User: The target is a Tudor domain-containing protein from Haloarculaceae: MSDEEYAHQALSTLERIDVEGLSQDGHDAHEDAIAAVDELAALLESDDGVEDQNSVDTPEEWADNEDDWDEKVADAYEQAEIPRSKGTVTVKSIDDREYYYLQWREGDKVRSQYVAPVRPA
The starting design is an 88-residue minibinder: SPNYPVEINDARDGDEIHANAEVDVPEKYALRAAAVEREANKRGLVVALIEVGPGKYTYSVNIFIVGKGITKEEGARIAMERVRELLR

The two are predicted to dock like this:
């Protein structure tokens, strides 16, 4: 059984705990435990699936500039200091121009990192 | 008004500075944060509502600034001013 499978098994076990009779602190602790193991499972999944972790699809607007796009994405991940398996590239409209941002969740916060304009210069 | 914890990220792309301010709005301001979210969305700004547990929410406000010919410090200062105006 892989470490990832162990993590999913732990999640399943945690979800079976009957929290109905617990205080609010008990409910909160249960939710925190599930979130922590879920994050660990995601990290273990990333290590096992390296090939899928290394690509962010090139948008059509960057098709003629794929090497530049790859560099922009690599720079964004390096500055964000997160693994390539984490985060989602989204589009933000700022002053009638569109930009790609890398966004990810850190606990109860959303973090953002600039990537590139939607339309290459 | 109270000072919220704010984190500033900035990046340079050519002659442009891209700055964003990330601020958590405490749950006790949820009604005010919801009004800010509606106004920000009408203006094309980005505000995220994050559910951190059943019936528990926090707001992560991301304010984005693009500028030319400014320093990183000036860009971060402008982003902070906009965050404070949105949360006033």
């Amino acid at each position: 059984m892989s470490d990832e499978e162990y993590a999913h098994q732990a999640l399943s076990t945690l979800e079976r705990i009957d929290v109905e009779g617990l205080s609010q602190d008990g409910h909160d602790a249960h939710e925190d435990a599930i979130a922590a193991v879920d994050e660990l499972a995601a990290l273990l999944e990333s290590d096992d699936g390296v090939e899928d972790q290394n690509s962010v699809d090139t948008p059509e607007e960057w098709a003629d500039n794929e090497d530049d796009w790859d560099e922009k994405v690599a720079d964004a991940y390096e500055q964000a200091e997160i693994p390539r398996s984490k985060g989602t590239v989204t589009v933000k409209s700022i002053d009638d121009r569109e930009y790609y941002y890398l966004q990810w969740r850190e606990g109860d916060k959303v973090r953002s990192q600039y990537v590139a304009p939607v339309r290459p210069a | 008004s109270p000072n919220y914890p704010v984190e500033i990220n900035d990046a340079r792309d050519g002659d442009e500075i891209h700055a964003n301010a990330e601020v958590d709005v405490p749950e006790k301001y949820a009604l005010r944060a919801a009004a800010v979210e509606r106004e920000a969305n009408k203006r094309g700004l980005v505000v995220a509502l994050i559910e951190v547990g059943p019936g528990k929410y926090t707001y992560s406000v991301n304010i984005f600034i693009v500028g030319k010919g400014i320093t990183k410090e000036e860009g971060a200062r402008i982003a902070m001013e906009r965050v404070r105006e949105l949360l006033r």
What is the site like?

Expert: It lies mostly on the target's strands, where the basic Lys92, Arg97, Lys109 and Arg111 mix with Ile94, Val110 and several tyrosines. All structures and binding outcomes here are computed, and none is measured.

User: Trial 1 makes the binder mutation H18F. What happens?

Expert: His18, on strand 2, has no assignable contacts, because the starting design cannot be placed reliably on the target. The mutation is predicted to be deleterious. The placement stays uncertain, so contacts offer no explanation. The start remains the reference, meaning the best design so far.

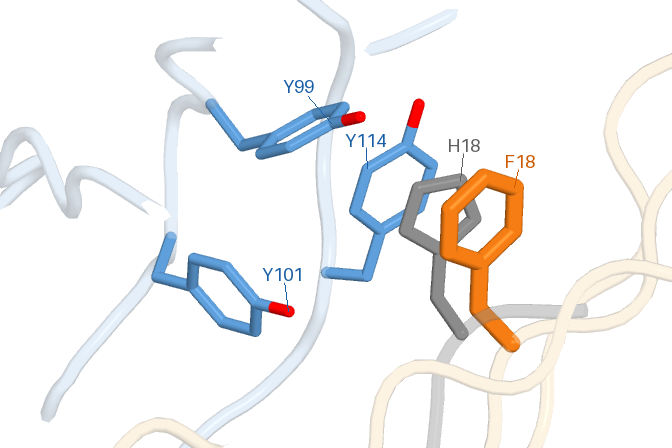
H18F is shown with target Tyr99, Tyr101 and Tyr114, the old side chain gray, the new one orange and the target's residues blue. Here and below, any dashes link polar atoms that lie close in one sampled model; the text follows the consensus of the predictions, so the two can differ.

User: What about G53Y in trial 2?

Expert: Gly53, on strand 3, likewise has no reliable partners. The change is predicted to be strongly beneficial, and this design becomes the reference. The binder now has a well-defined pose, with Tyr53 hydrogen-bonding to target Lys92 and Gln103 and resting against Val110. A ring tipped with a hydroxyl probably anchors this mixed patch as glycine cannot.

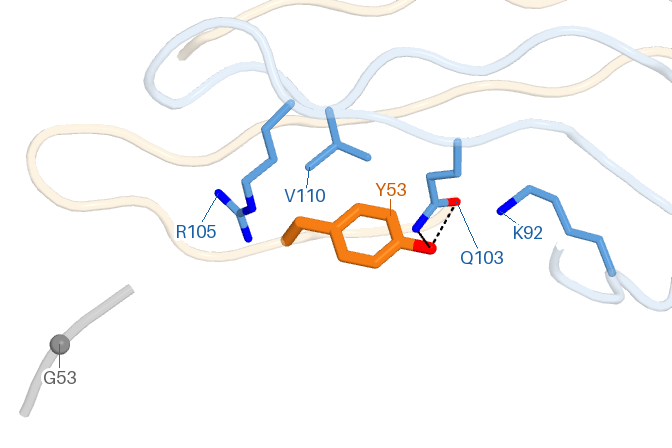
G53Y is shown with target Lys92, Gln103 and Val110, the old binder overlaid on the new pose.

User: How does D24N fare in trial 3?

Expert: Asp24, on strand 2, lies against target Asp108 and Lys109 and hydrogen-bonds to the latter's backbone. The predicted effect is neutral, so Asp24 stays. Asn24 still touches Lys109 and bonds to the Asp108 backbone instead, plausibly an even trade.

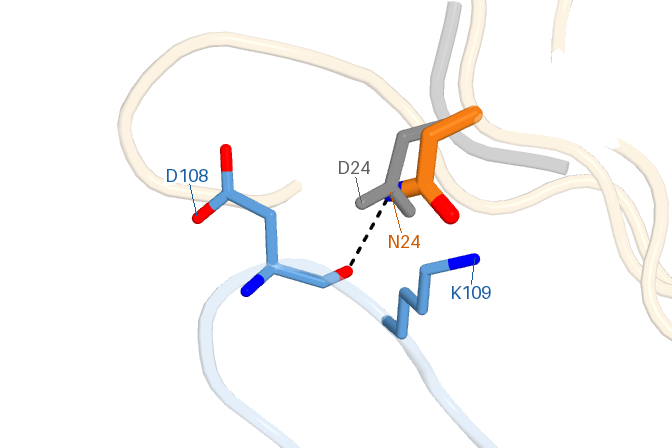
D24N is shown beside target Asp108 and Lys109.

User: Trial 4 combines L49D and V66Y. What follows?

Expert: Leu49, on strand 3, touches target Lys92 and Ile94, while Val66, on strand 4, touches Ile94 and Tyr99. The pair is predicted to be deleterious and is dropped. Asp49 keeps only Ile94, and Tyr66 trades Ile94 for packing and a hydrogen bond with target Arg97. Poorer nonpolar cover for Ile94 may be the cost, though neither mutation is isolated.

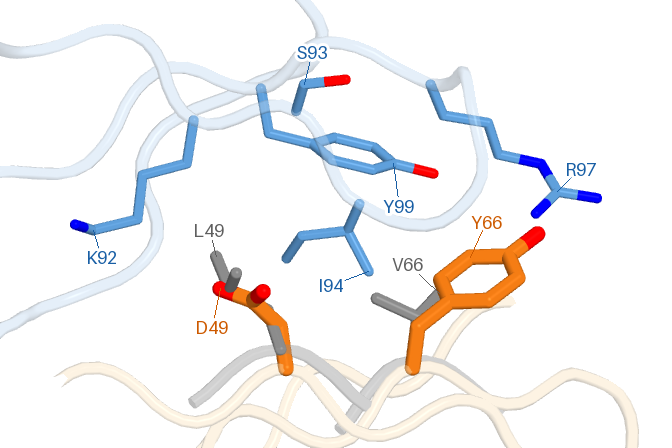
L49D and V66Y are shown with target Lys92, Ile94, Arg97 and Tyr99.

User: And E22K with K56A, in trial 5?

Expert: Glu22, on strand 2, touches target Lys109, forms a salt bridge with Arg111 and hydrogen-bonds to the Ser112 backbone. The binder's loop residue Lys56 bonds through its backbone to target Asp108. Together the mutations are predicted to be strongly deleterious. Ala56 keeps its bond, but Lys22 merely lies against Arg111. A positive charge facing a basic patch is the likelier cause.

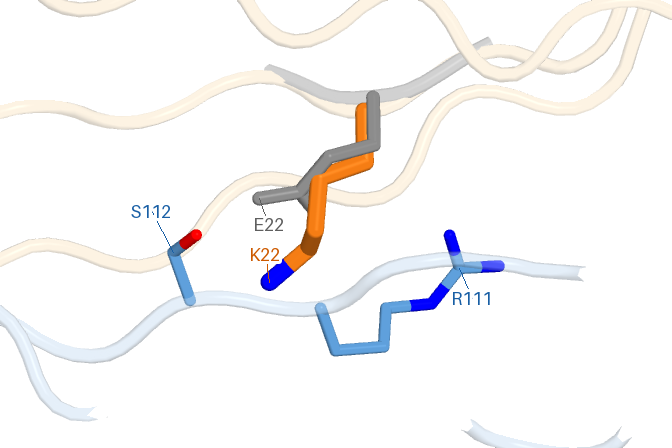
E22K is shown with target Arg111 and Ser112, the old binder overlaid on the new pose.

User: What does N62Y do in trial 6?

Expert: Asn62, on strand 4, hydrogen-bonds to the backbone of target Val110. Tyrosine is predicted to be neutral and is not kept. It preserves that bond and adds packing against Val110, suggesting that the bond matters more than the bulk.

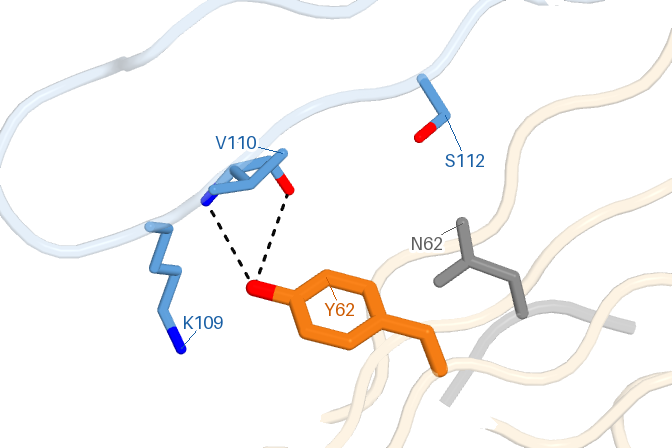
N62Y is shown near target Lys109, Val110 and Ser112.

User: Trial 7 pairs N9V with V47P. What is the result?

Expert: Asn9, on strand 1, hydrogen-bonds to target Arg111 and Gln113, and Val47, in a loop, touches target Ile94 and Asp95. The prediction is neutral, leaving the reference unchanged. Val9 only grazes the target, and Pro47 retains just Asp95. The Asn9 bonds appear dispensable, unless gains elsewhere offset them.

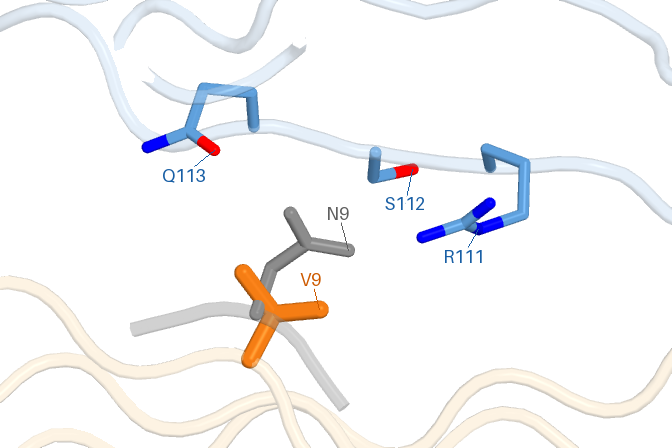
N9V is shown with target Arg111, Ser112 and Gln113.

User: Trial 8 pairs D10V with V47P. How does that compare?

Expert: Asp10, on strand 1, bonds through its backbone to target Gln79 and Gln113, and Val47 touches target Ile94 and Asp95. This pair is predicted to be beneficial, and both mutations join Tyr53 in the reference. Val10 just brushes Gln79, Pro47 rests on Asp95, and binder Asn9 loses its hydrogen bonds. These contacts do not explain the gain, and neither mutation is tested alone.

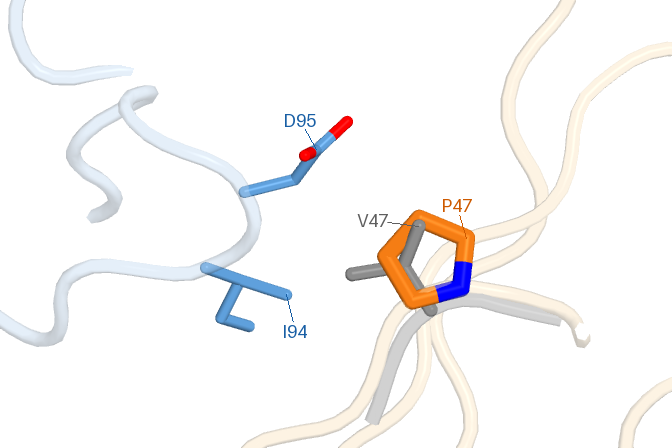
V47P is shown beside target Ile94 and Asp95.

User: What about E7D and E22T in trial 9?

Expert: Glu7, on strand 1, and Glu22 both lie against target Lys109 and Arg111, with Glu22 salt-bridged to Arg111. The combination is predicted to be neutral. Thr22 loses that bridge but bonds to the target's Val110 backbone, while Asp7 gains a bridge to Lys109, which may compensate.

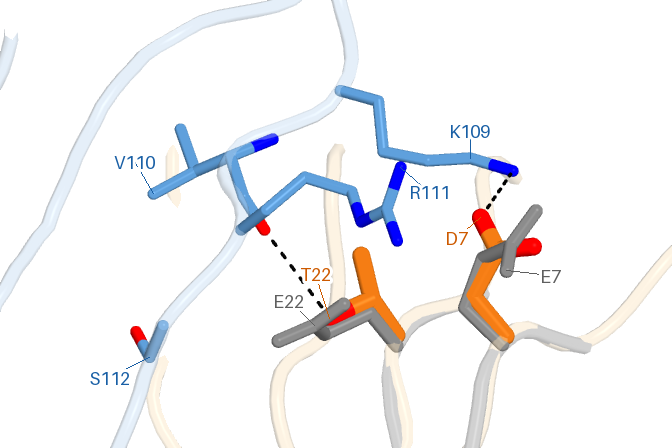
E7D and E22T are shown with target Lys109, Val110 and Arg111.

User: Does K56N change anything in trial 10?

Expert: Lys56 holds target Asp108 through a backbone hydrogen bond. Asparagine here is predicted to be neutral. It keeps the bond and touches target Gln9, while binder Tyr57 reaches target Ser12, Thr13 and Arg16. These extra contacts apparently add little.

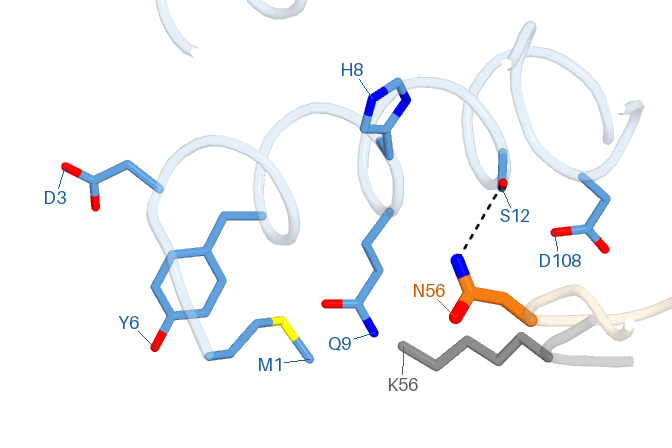
K56N is shown with target Gln9, Ser12 and Asp108.

User: How about D13Y in trial 11?

Expert: Asp13, on strand 1, forms a salt bridge with target Lys72 and both touches and hydrogen-bonds to Tyr114. Replacing it is predicted to be deleterious. Tyr13 lies against target Lys72, Tyr114 and Pro117 without either polar link, so packing seems a poor substitute for the carboxylate.

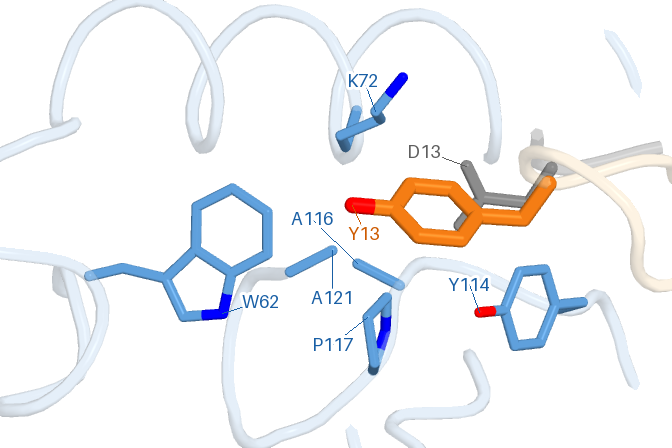
D13Y is shown among target Lys72, Tyr114 and Pro117.

User: Trial 12 makes V10L and E22K. What happens?

Expert: Val10 grazes target Gln79, while Glu22 engages target Lys109, Arg111 and Ser112. The predicted outcome is deleterious. Leu10 gains a backbone bond to Gln79, but Lys22 loses the salt bridge and hydrogen bond and sits close to Lys109. Charge repulsion would fit both trials containing E22K, although each includes another mutation.

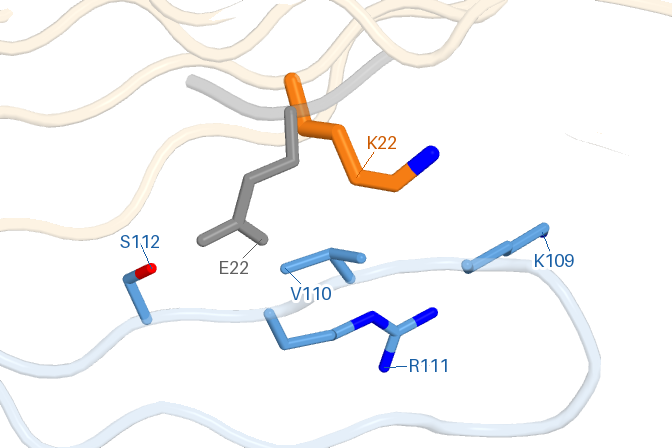
E22K is shown with target Lys109, Arg111 and Ser112.

User: And N20Y with E22D, in trial 13?

Expert: Asn20 and Glu22, both on strand 2, hydrogen-bond to the backbone of target Ser112, and Glu22 also contacts Lys109 and Arg111. These mutations are predicted to be deleterious. Tyr20 bonds to the target backbone at Val110 and Ser112, while Asp22 keeps only the Arg111 salt bridge. Binder Pro54 and Thr58 lose backbone bonds to target Arg105 and Asp108. The larger ring, the shorter acid or both may disturb the fit.

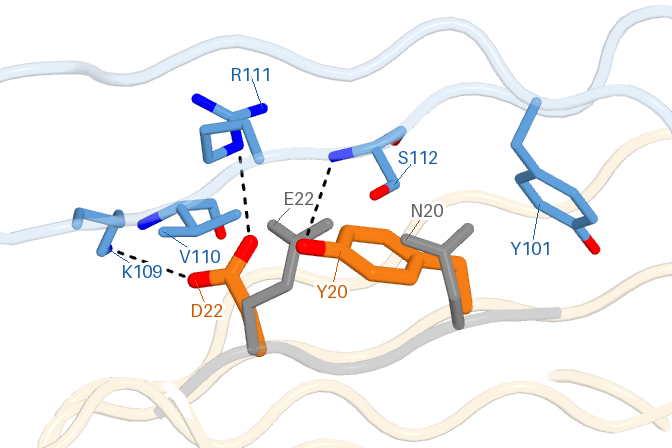
N20Y and E22D are shown with target Val110, Arg111 and Ser112.

User: Trial 14 repeats D24N on the present reference. How does it fare?

Expert: Here Asp24 simply rests against target Asp108 and Lys109. Again the mutation is predicted to be neutral. Asn24 adds a bond to the Asp108 backbone, perhaps offset by binder Glu7 and Glu22 losing touch with Lys109.

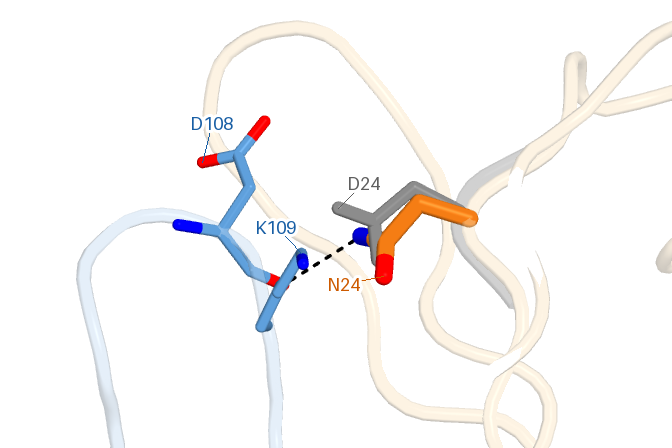
D24N is shown next to target Asp108 and Lys109.

User: What do K56E and F64D do in trial 15?

Expert: Lys56 has its backbone bond to target Asp108, and Phe64, on strand 4, sits against target Lys92, Tyr101 and Ser112. Jointly they are predicted to be neutral. Glu56 keeps the bond despite the nearby like charge. Asp64 loses Ser112 but forms a salt bridge with Lys92, which may make up for the missing ring.

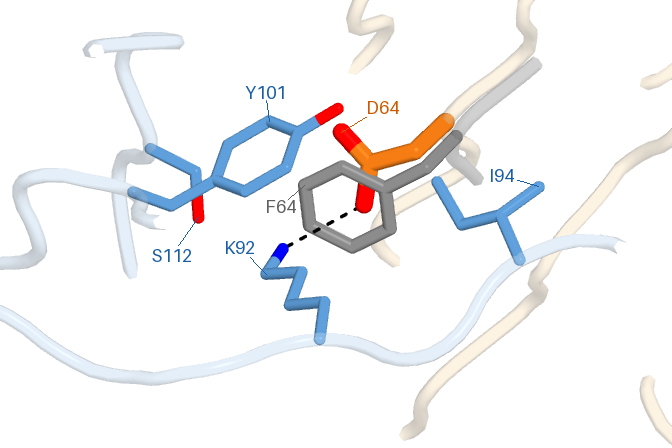
F64D is shown with target Lys92, Tyr101 and Ser112.

User: And N62M in trial 16?

Expert: Asn62 supplies a hydrogen bond to the target's Val110 backbone. Methionine is predicted to be deleterious. It touches target Val110 and Ser112 but loses that bond. Since the tolerated tyrosine keeps it, the missing bond is a likely reason.

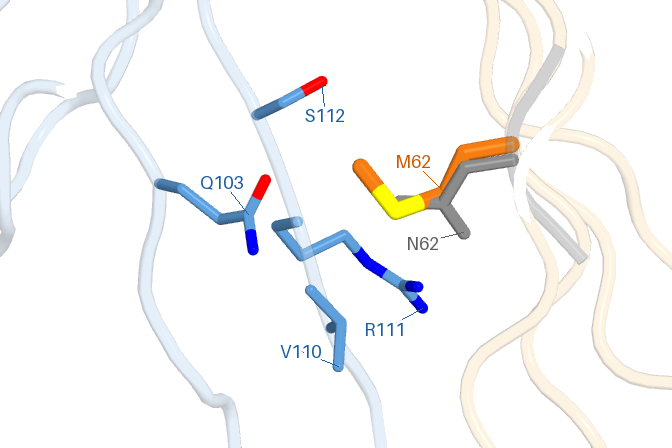
N62M is shown near target Val110 and Ser112.

User: Trial 17 combines E16D and K56I. What is the effect?

Expert: Glu16, on strand 2, forms a salt bridge with target Arg97 and a hydrogen bond with Tyr99, while Lys56 bonds to target Asp108. The effect is predicted to be neutral. Ile56 keeps the backbone bond, and Asp16 scarcely reaches Tyr99. A new hydrogen bond from binder His18 to target Tyr114 may cushion the loss.

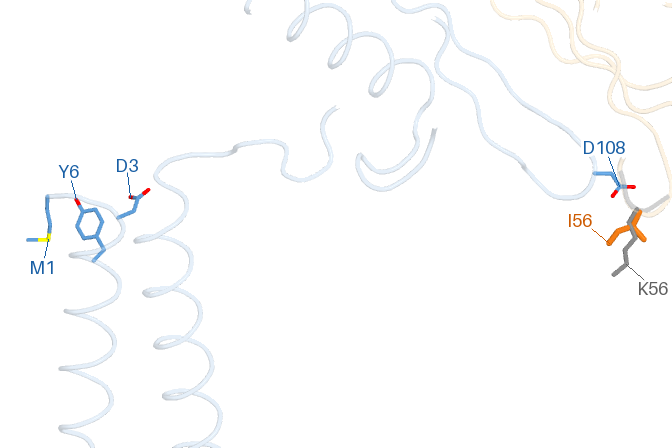
K56I is shown with target Tyr6 and Asp108.

User: What about K56I alone, in trial 18?

Expert: Lys56 meets target Asp108 through its backbone. This mutation, too, is predicted to be neutral. The bond survives, as with every substitution here, probably because it needs no particular side chain.

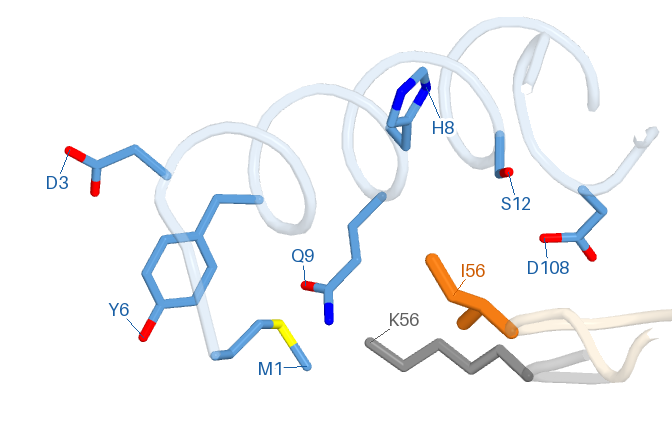
K56I is shown with target Tyr6, Gln9 and Asp108.

User: Which design is best overall?

Expert: The reference from trial 8, carrying D10V, V47P and G53Y. Against the start, that set is predicted to be strongly beneficial, with a confidently modelled interface. Its sequence is: SPNYPVEINVARDGDEIHANAEVDVPEKYALRAAAVEREANKRGLVPALIEVYPGKYTYSVNIFIVGKGITKEEGARIAMERVRELLR

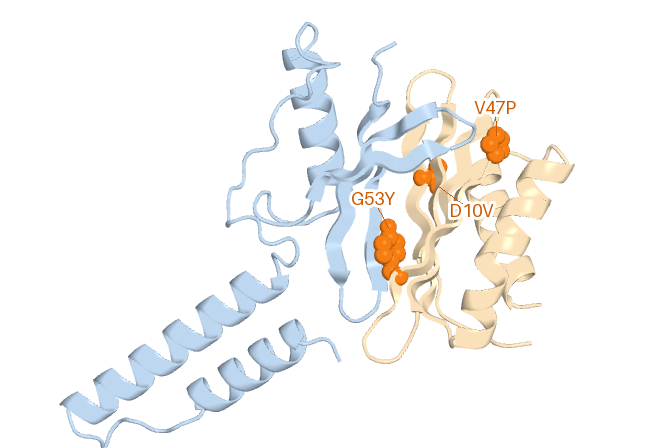
The whole final complex is shown, with the target pale blue, the binder pale orange and side chains that differ from the start as orange spheres.

User: What does this target want from a binder?

Expert: The predictions favor, above all, tyrosine at binder position 53, facing target Lys92, Gln103 and Val110. They also favor aspartate at 13 for target Lys72 and Tyr114, and a side chain at 62 that can hydrogen-bond to the target's Val110 backbone. Paired mutations give less direct support for valine at 10 with proline at 47, nonpolar residues at 49 and 66 over target Ile94, and asparagine at 20 with glutamate at 22, though threonine at 22 is tolerated alongside E7D. Position 56 accepts varied side chains, and 24 takes an acid or an amide.

The predictions disfavor lysine at 22, beside target Lys109 and Arg111, and any trade of the polar bonds at 13 or 62 for packing alone.